# Editing a nanobody against an Enterococcus DNA-binding protein

The target is a DNA-binding protein from Enterococcus, possibly a single domain of it.

Target sequence: METLENIFPKKVVLKRNNKRNIEKLTYSVTEAALAITTNPQNVKALIDMGYLGCLKIGEIRIPKAEVNRFLNNYMNQDLASEISNFRKGKKV

Starting nanobody, numbered sequentially along the chain: QVQLQESGGGLVQAGGSLRLSCAASGNISVGYYVGWYRQAPGKEREFVAGINNISPDYADSVKGRFTISRDNAKNTVYLQMNSLKPEDTAVYYCAARSYRTGETYWGQGTQVTVSS

Backbone model:
Amino acid sequence: METLENIFPKKVVLKRNNKRNIEKLTYSVTEAALAITTNPQNVKALIDMGYLGCLKIGEIRIPKAEVNRFLNNYMNQDLASEISNFRKGKKV
Amino acid sequence: QVQLQESGGGLVQAGGSLRLSCAASGNISVGYYVGWYRQAPGKEREFVAGINNISPDYADSVKGRFTISRDNAKNTVYLQMNSLKPEDTAVYYCAARSYRTGETYWGQGTQVTVSS
């Protein structure tokens, strides 16, 4: 018969961590890409274009609320075309 | 659609400084790549500096001497030019490219002349 500590591979995943049942409020660039169902390079492009906001707190974090705002604000827009135009950069 | 007006050009001695301004007729704070280009007599137009929402980019010949910046409240992009050289003499053009349409809008240019 397993104890609670044996059931959880990390010894403590943790008895003490069970007290913190909080939801993450931010994504990494990779997590935001998964949530939007696109690649991280597109997420970085959207940030650099000013379409998607972020927090620079040692790494880039994208608030979940900001992802929702972005999804609502850019509905029905051809973002693939706009990202393509962004990626032309200095070429005129 | 978007009209750009450059200002701040003029005559300056080598080693001097000038600040160019590019004022836009509409909001270019989001959805545009804004850049400075220059053309010297007998030469092709070349990239000098550009800026997206947050990241500047520079031609190698101006890195460390020129700084591009943006004032979104004034719909204006600046080029601070320090340590000017005679080789920087050119007409400087502001350009804005819309991400939405892919169209590029140009100003009429401002003359910068750097004397020895």

Every structure and binding outcome described here was predicted by computer, not measured.

## Design 1: N52T

N52T, in CDR2 of the nanobody, was predicted to improve binding. The asparagine had rested against target D48 and F86. Threonine kept the F86 contact and hydrogen-bonded to the backbone of D48. Its short side chain, carrying both a hydroxyl and a methyl group, probably suited a site with a polar backbone next to an aromatic ring. This design became the baseline.

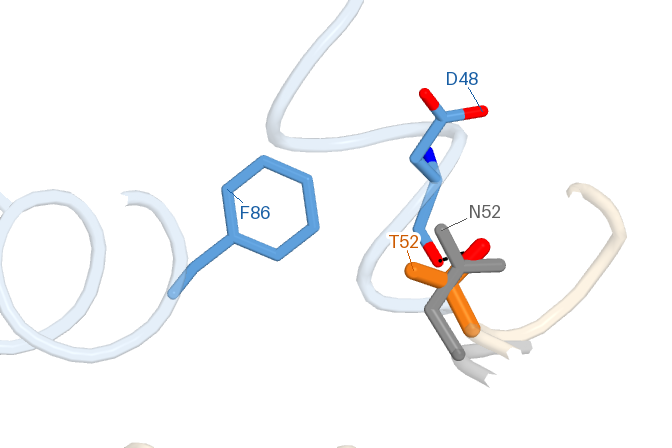
N52T near target D48 and F86, with the old side chain in gray, the new one in orange and target residues in blue. In every panel, a dashed line is a polar contact in that particular model; only those that persist from model to model count as bonds in the text.

## Design 2: N53V

The neighboring edit N53V left predicted binding about the same, so the baseline stayed. Like asparagine, valine touched target G50 and made a backbone-to-backbone hydrogen bond with target D48, an interaction that needs no particular side chain. It added contacts with D48, and binder I54 reached target I47, but binder T52 lost target F86. These changes may have canceled out.

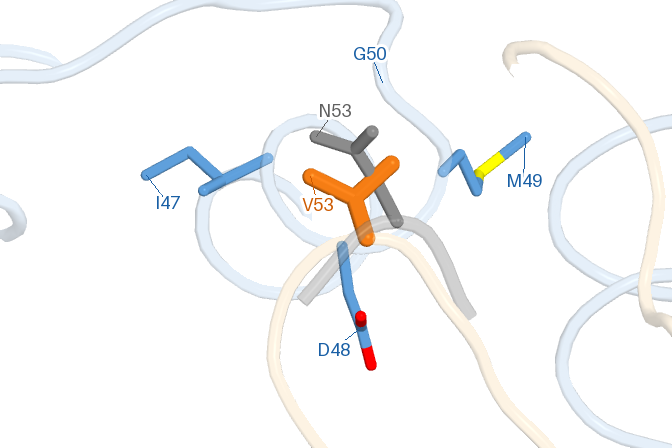
N53V with target I47, D48, M49 and G50.

## Design 3: Y33G

Y33G, in CDR1, gave a much poorer predicted binder. The tyrosine had lain against G89 and K90 in the target's C-terminal tail, whereas glycine made no lasting contact. Binder F47 also lost target K90, and binder R97 lost target K88 and its bond to the G89 backbone. The ring seemed to help position the tail for its neighbors.

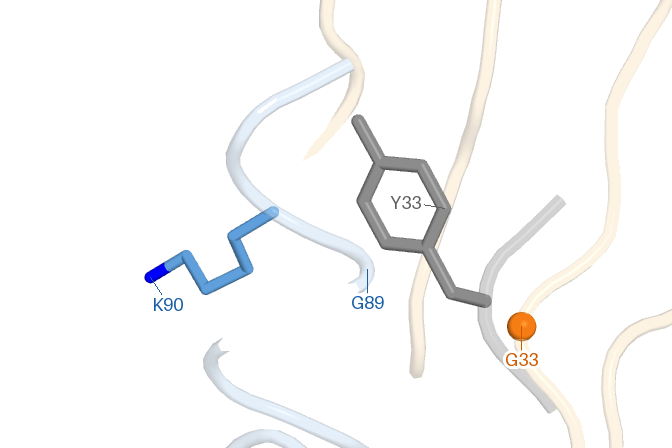
Y33G with target G89 and K90.

## Design 4: R97L/G102T

Together, the CDR3 edits R97L/G102T were predicted to impair binding. R97 had hydrogen-bonded to the backbone of target G89 and K91, and leucine, with no side-chain donors, only grazed the tail. T102 made more contact with target N85 than glycine had, but framework residues Y37 and F47 let go of target K90. Losing the arginine's bonds was a plausible cause, although the two edits could not be separated.

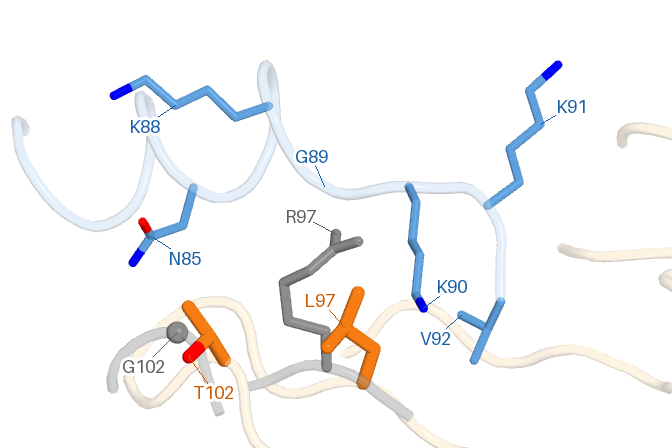
R97L/G102T with target N85 and K88 through V92.

## Design 5: T52K

With T52K, the nanobody became a poorer predicted binder. Lysine still touched target F86 but lacked threonine's hydrogen bond to the backbone of target D48. A positive charge near an aspartate might look attractive, yet no salt bridge formed. The site appeared to prefer a short donor close to the backbone.

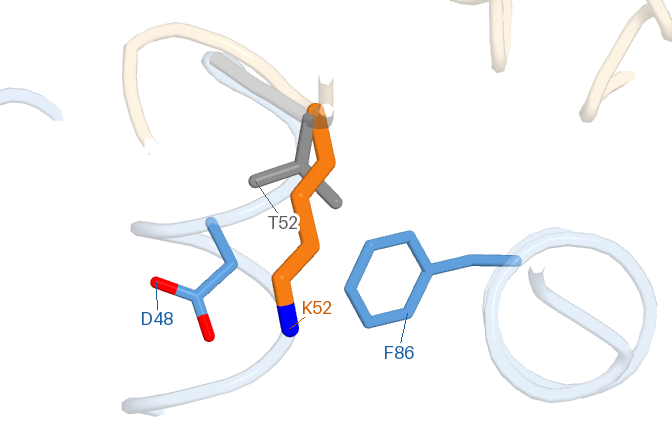
T52K with target D48 and F86.

## Design 6: G31S/Y99F

G31S/Y99F was predicted to impair binding severely. G31, in CDR1, had made a backbone-to-backbone hydrogen bond with target M49, which serine exchanged for a bond and packing with target Y51. In CDR3, F99 kept the tyrosine's contacts with target M49, N85 and F86 and added Y51 and E82. More contacts did not make a better design. The lost backbone bond may have mattered, but so may the missing tyrosine hydroxyl.

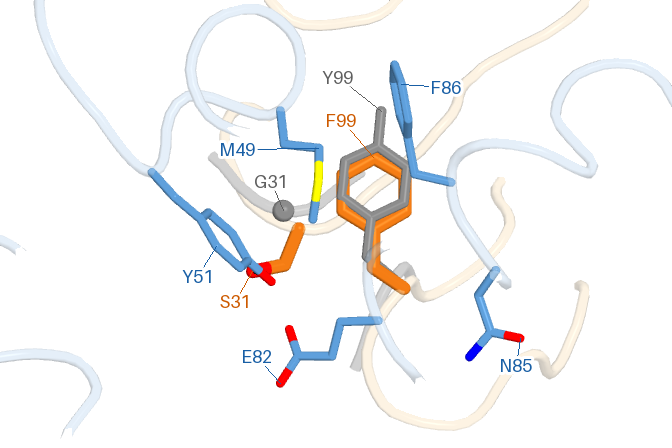
G31S/Y99F with target M49, Y51, E82, N85 and F86.

## Design 7: R97W

R97W made a poorer predicted binder. Tryptophan lay against target N85, G89 and K90 but did not reproduce arginine's hydrogen bonds to the tail backbone. Binder Y33 lost target G89, and binder Y37 lost its bond to target K90. As with leucine, hydrophobic bulk seemed a poor substitute for a flexible side chain able to donate several hydrogen bonds.

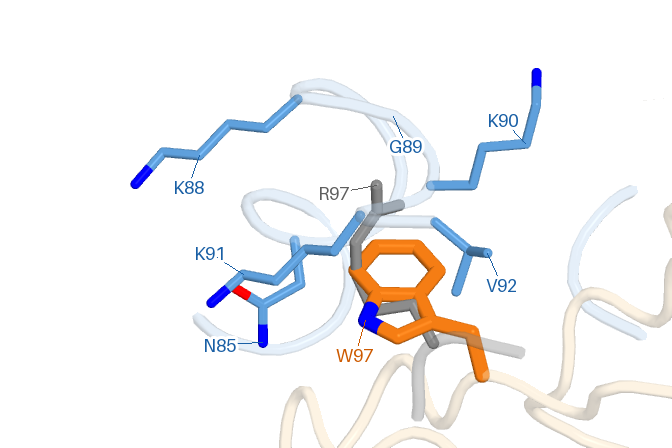
R97W with target N85 and K88 through V92.

## Design 8: G31S/S55N

The pair G31S/S55N was predicted to impair binding. Serine at binder position 31 again touched target Y51 and gave up the backbone bond to target M49. In CDR2, N55 hydrogen-bonded to target D48, which S55 had only brushed, and binder R100 gained a salt bridge with target E82. Both designs containing G31S had lost the same bond and fared worse, which cast suspicion on that edit, though it was never tested alone.

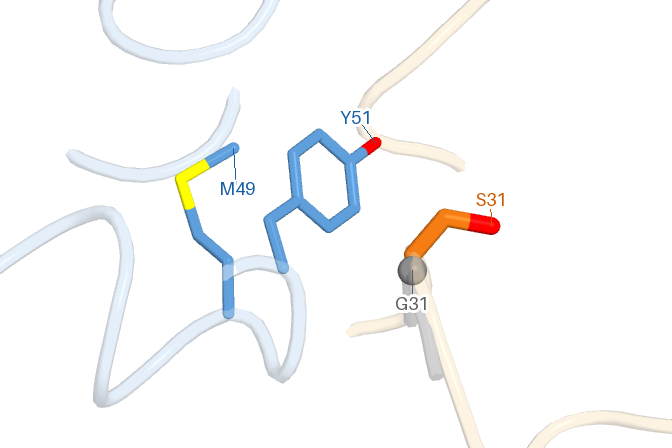
G31S with target M49 and Y51.

## Design 9: T101G

A much poorer predicted binder came from T101G, in CDR3. Threonine had made only marginal contact with target N85, and the variant could not be placed reliably on the target, so contacts offered no explanation. Glycine allows more backbone freedom and may have loosened the loop carrying binder R97 and Y99.

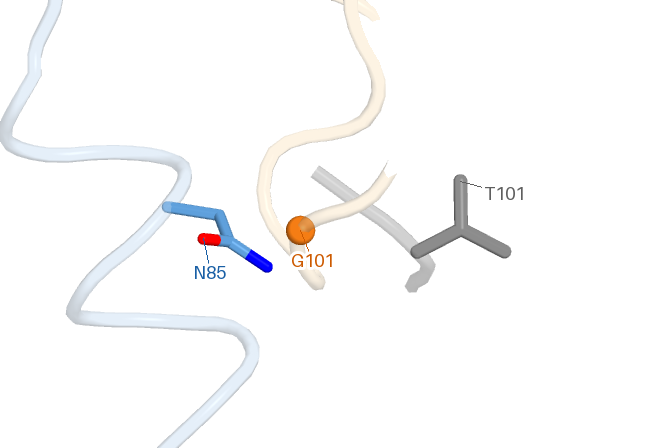
T101G near target N85, with the variant laid onto the baseline's pose.

## Design 10: I54P

I54P, in CDR2, was predicted to impair binding greatly. Isoleucine had sat just within reach of target I47, D48 and K56. Proline settled against target C54 and K56, while binder N53 lost target G50. Proline restricts the backbone and has no amide hydrogen, so it may have disturbed a loop that met the target partly through its main chain.

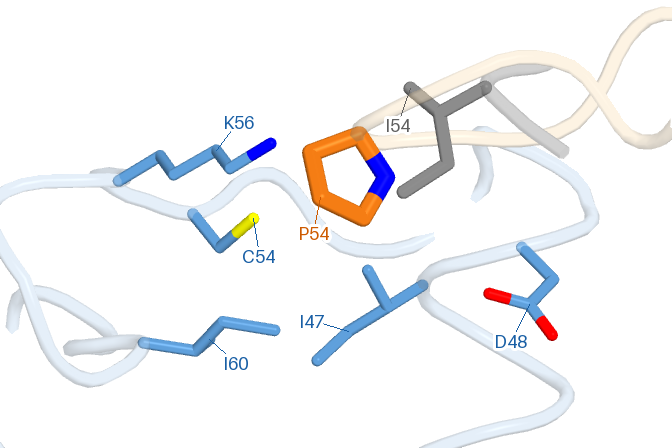
I54P with target I47, D48, C54, K56 and I60.

## Design 11: R100L/G102H

Changing CDR3 with R100L/G102H produced a far poorer predicted binder. R100 had lain against target E82, and G102 had been at the edge of target N85. The variant had no dependable binding pose from which to read new contacts. Removing a positive charge near glutamate or crowding the glycine's place could each have contributed.

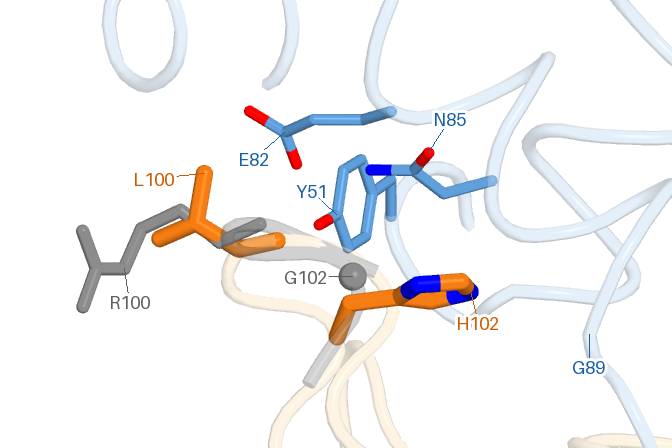
R100L/G102H with target Y51, E82, N85 and G89.

## Design 12: R100I

On its own, R100I was predicted to impair binding sharply. Isoleucine only skimmed target E82 and N85, where arginine had packed against E82, and binder V30 lost target Y51. Both hydrophobic replacements at position 100 had now appeared in much poorer designs, suggesting that the acidic site favored arginine's reach and positive charge.

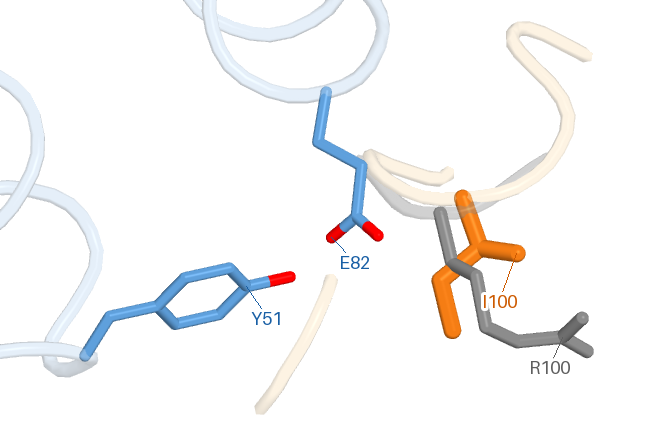
R100I with target Y51 and E82.

## Design 13: S55N/T101Y

S55N/T101Y was a better predicted binder and became the new baseline. N55 again hydrogen-bonded to target D48, its amide presumably reaching the aspartate more easily than serine's short hydroxyl. Y101, like threonine before it, made little contact with target N85. The new bond was the visible gain, but neither edit was tested alone, and tyrosine might have acted through loop shape. An edit from a losing pair had thus succeeded with a different partner.

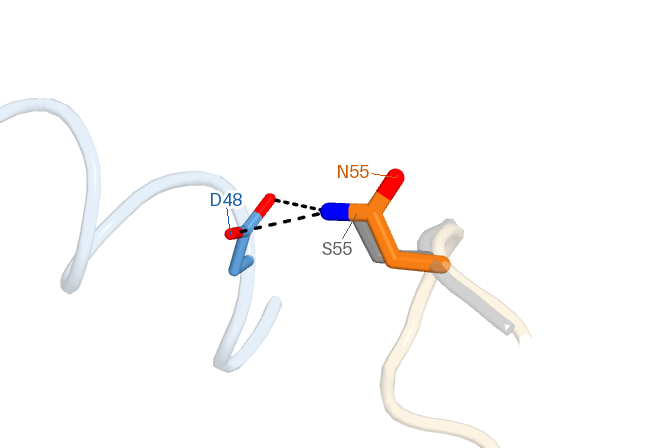
S55N with target D48.

## Design 14: Y33L/N53Q

Predicted binding was greatly impaired by Y33L/N53Q. Q53 preserved asparagine's contacts with target D48 and G50 and added a backbone bond to D48. The larger change was at the target's tail, where L33 touched K90, K91 and V92 instead of G89 and K90. Binder Y37 switched its bond from target K90 to V92, and binder F47 moved from target K90 to K91. This apparent slip of the tail pointed toward Y33L, without isolating it.

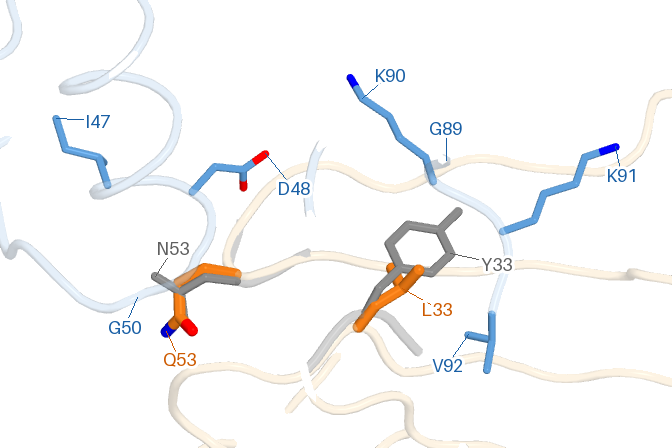
Y33L/N53Q with target I47, D48, G50 and G89 through V92.

## Design 15: N53D

N53D yielded a poorer predicted binder. Aspartate kept the contact with target G50 but lost asparagine's packing and backbone bond with target D48. In CDR1, V30 lost target G50 and G31 lost its bond to target M49, although binder T52 gained a bond to the D48 backbone. Since neutral valine had been tolerated here, repulsion between the two aspartates was a likely explanation.

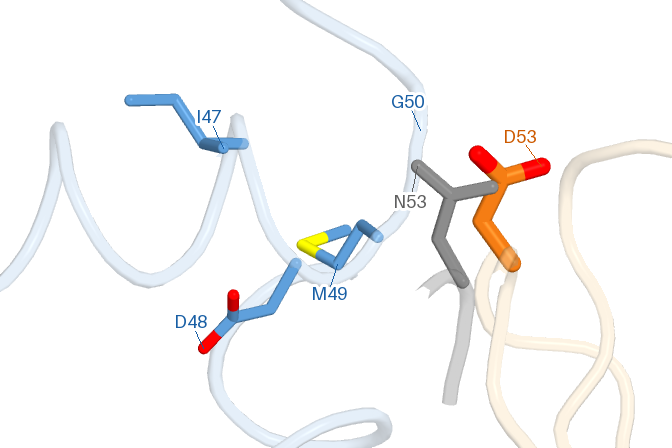
N53D with target I47, D48, M49 and G50.

## Design 16: Y33Q/N55T

Combining Y33Q/N55T was predicted to impair binding heavily. Q33 hydrogen-bonded to the backbone of target G89 but lacked tyrosine's packing on K90, and T55 lost asparagine's bond to target D48. Binder G31 and Y37 also lost their bonds to target M49 and K90, respectively. Both parts of the interface suffered, so neither edit could be blamed alone.

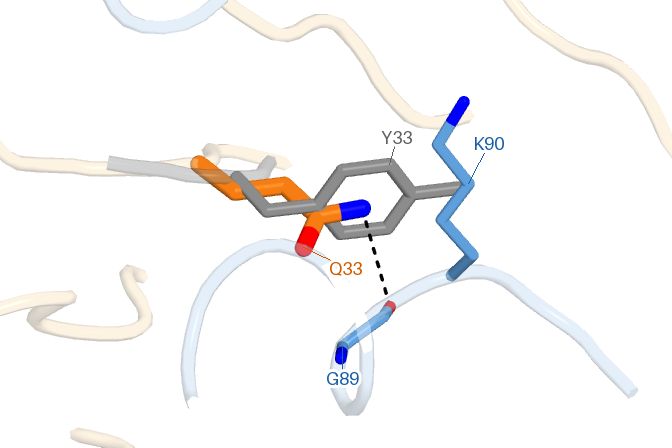
Y33Q with target G89 and K90.

## Design 17: I54Y

I54Y was predicted to improve binding and was carried into the baseline. Where isoleucine had made only glancing contacts, tyrosine packed against target I47, C54 and K56. The backbones of binder Y54 and N53 also gained hydrogen bonds to target D48. Proline had reached C54 and K56 too, so those contacts alone were not enough. Tyrosine probably worked by covering more surface while leaving the backbone free to bond.

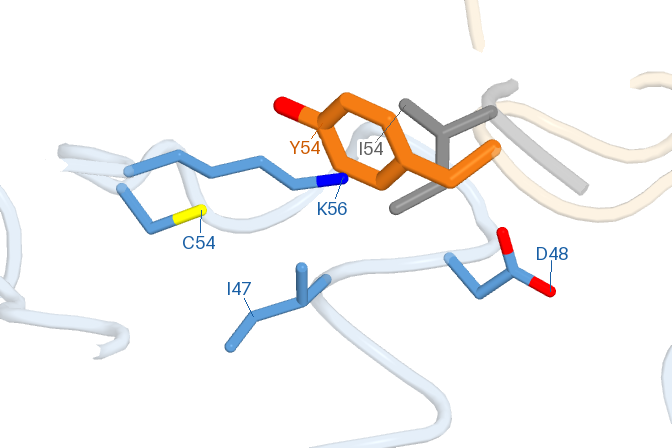
I54Y with target I47, D48, C54 and K56.

## Design 18: D57L

D57L, in CDR2, was a much poorer predicted binder. Both aspartate and leucine made only faint contact with target K90, yet binder Y37 and F47 lost their hold on that lysine, and binder R97 lost a bond to the backbone of target N85. The aspartate's charge may have helped draw the lysine-rich tail into place, an effect that direct contacts would not show.

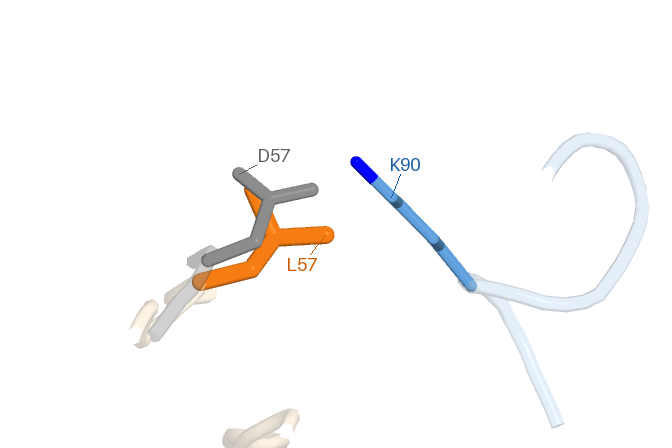
D57L with target K90.

## What this target wants from a binder

The best design carried N52T/I54Y/S55N/T101Y. It was a far better predicted binder than the starting nanobody, and its interface was modeled with confidence.

Final sequence: QVQLQESGGGLVQAGGSLRLSCAASGNISVGYYVGWYRQAPGKEREFVAGITNYNPDYADSVKGRFTISRDNAKNTVYLQMNSLKPEDTAVYYCAARSYRYGETYWGQGTQVTVSS

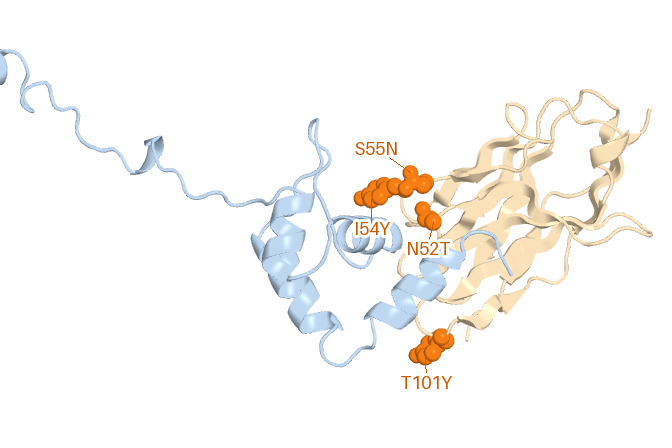
The final complex, with the target in pale blue, the binder in pale orange and side chains that differ from the start as orange spheres.

Around target D48, the predictions favored neutral hydrogen-bonding residues in CDR2: a short hydroxyl at binder position 52, an amide at 55 and an uncharged residue at 53. They favored an aromatic side chain at 54, covering target I47, C54 and K56. Nearby, the best design retained binder V30 against target G50 and Y51, and G31 bonded to the backbone of target M49.

On the target's neighboring helix, binder Y99 packed against E82 and F86, also reaching M49, while binder R100 formed a salt bridge with E82 and a hydrogen bond with Q77. The target's tail was held largely through its backbone, by binder R97 and Y37, with packing from binder Y33, F47 and W106. Here the predictions favored keeping both arginines, the aromatic ring at 33 and the negative charge at 57.

They disfavored lysine at binder position 52, a negative charge at 53, proline at 54, glycine at 101 and hydrophobic replacements for either arginine, and gave reason for caution about a side chain at 31. New contacts seldom made up for lost hydrogen bonds to the target's backbone, and even residues that hardly touched the target could be costly to replace.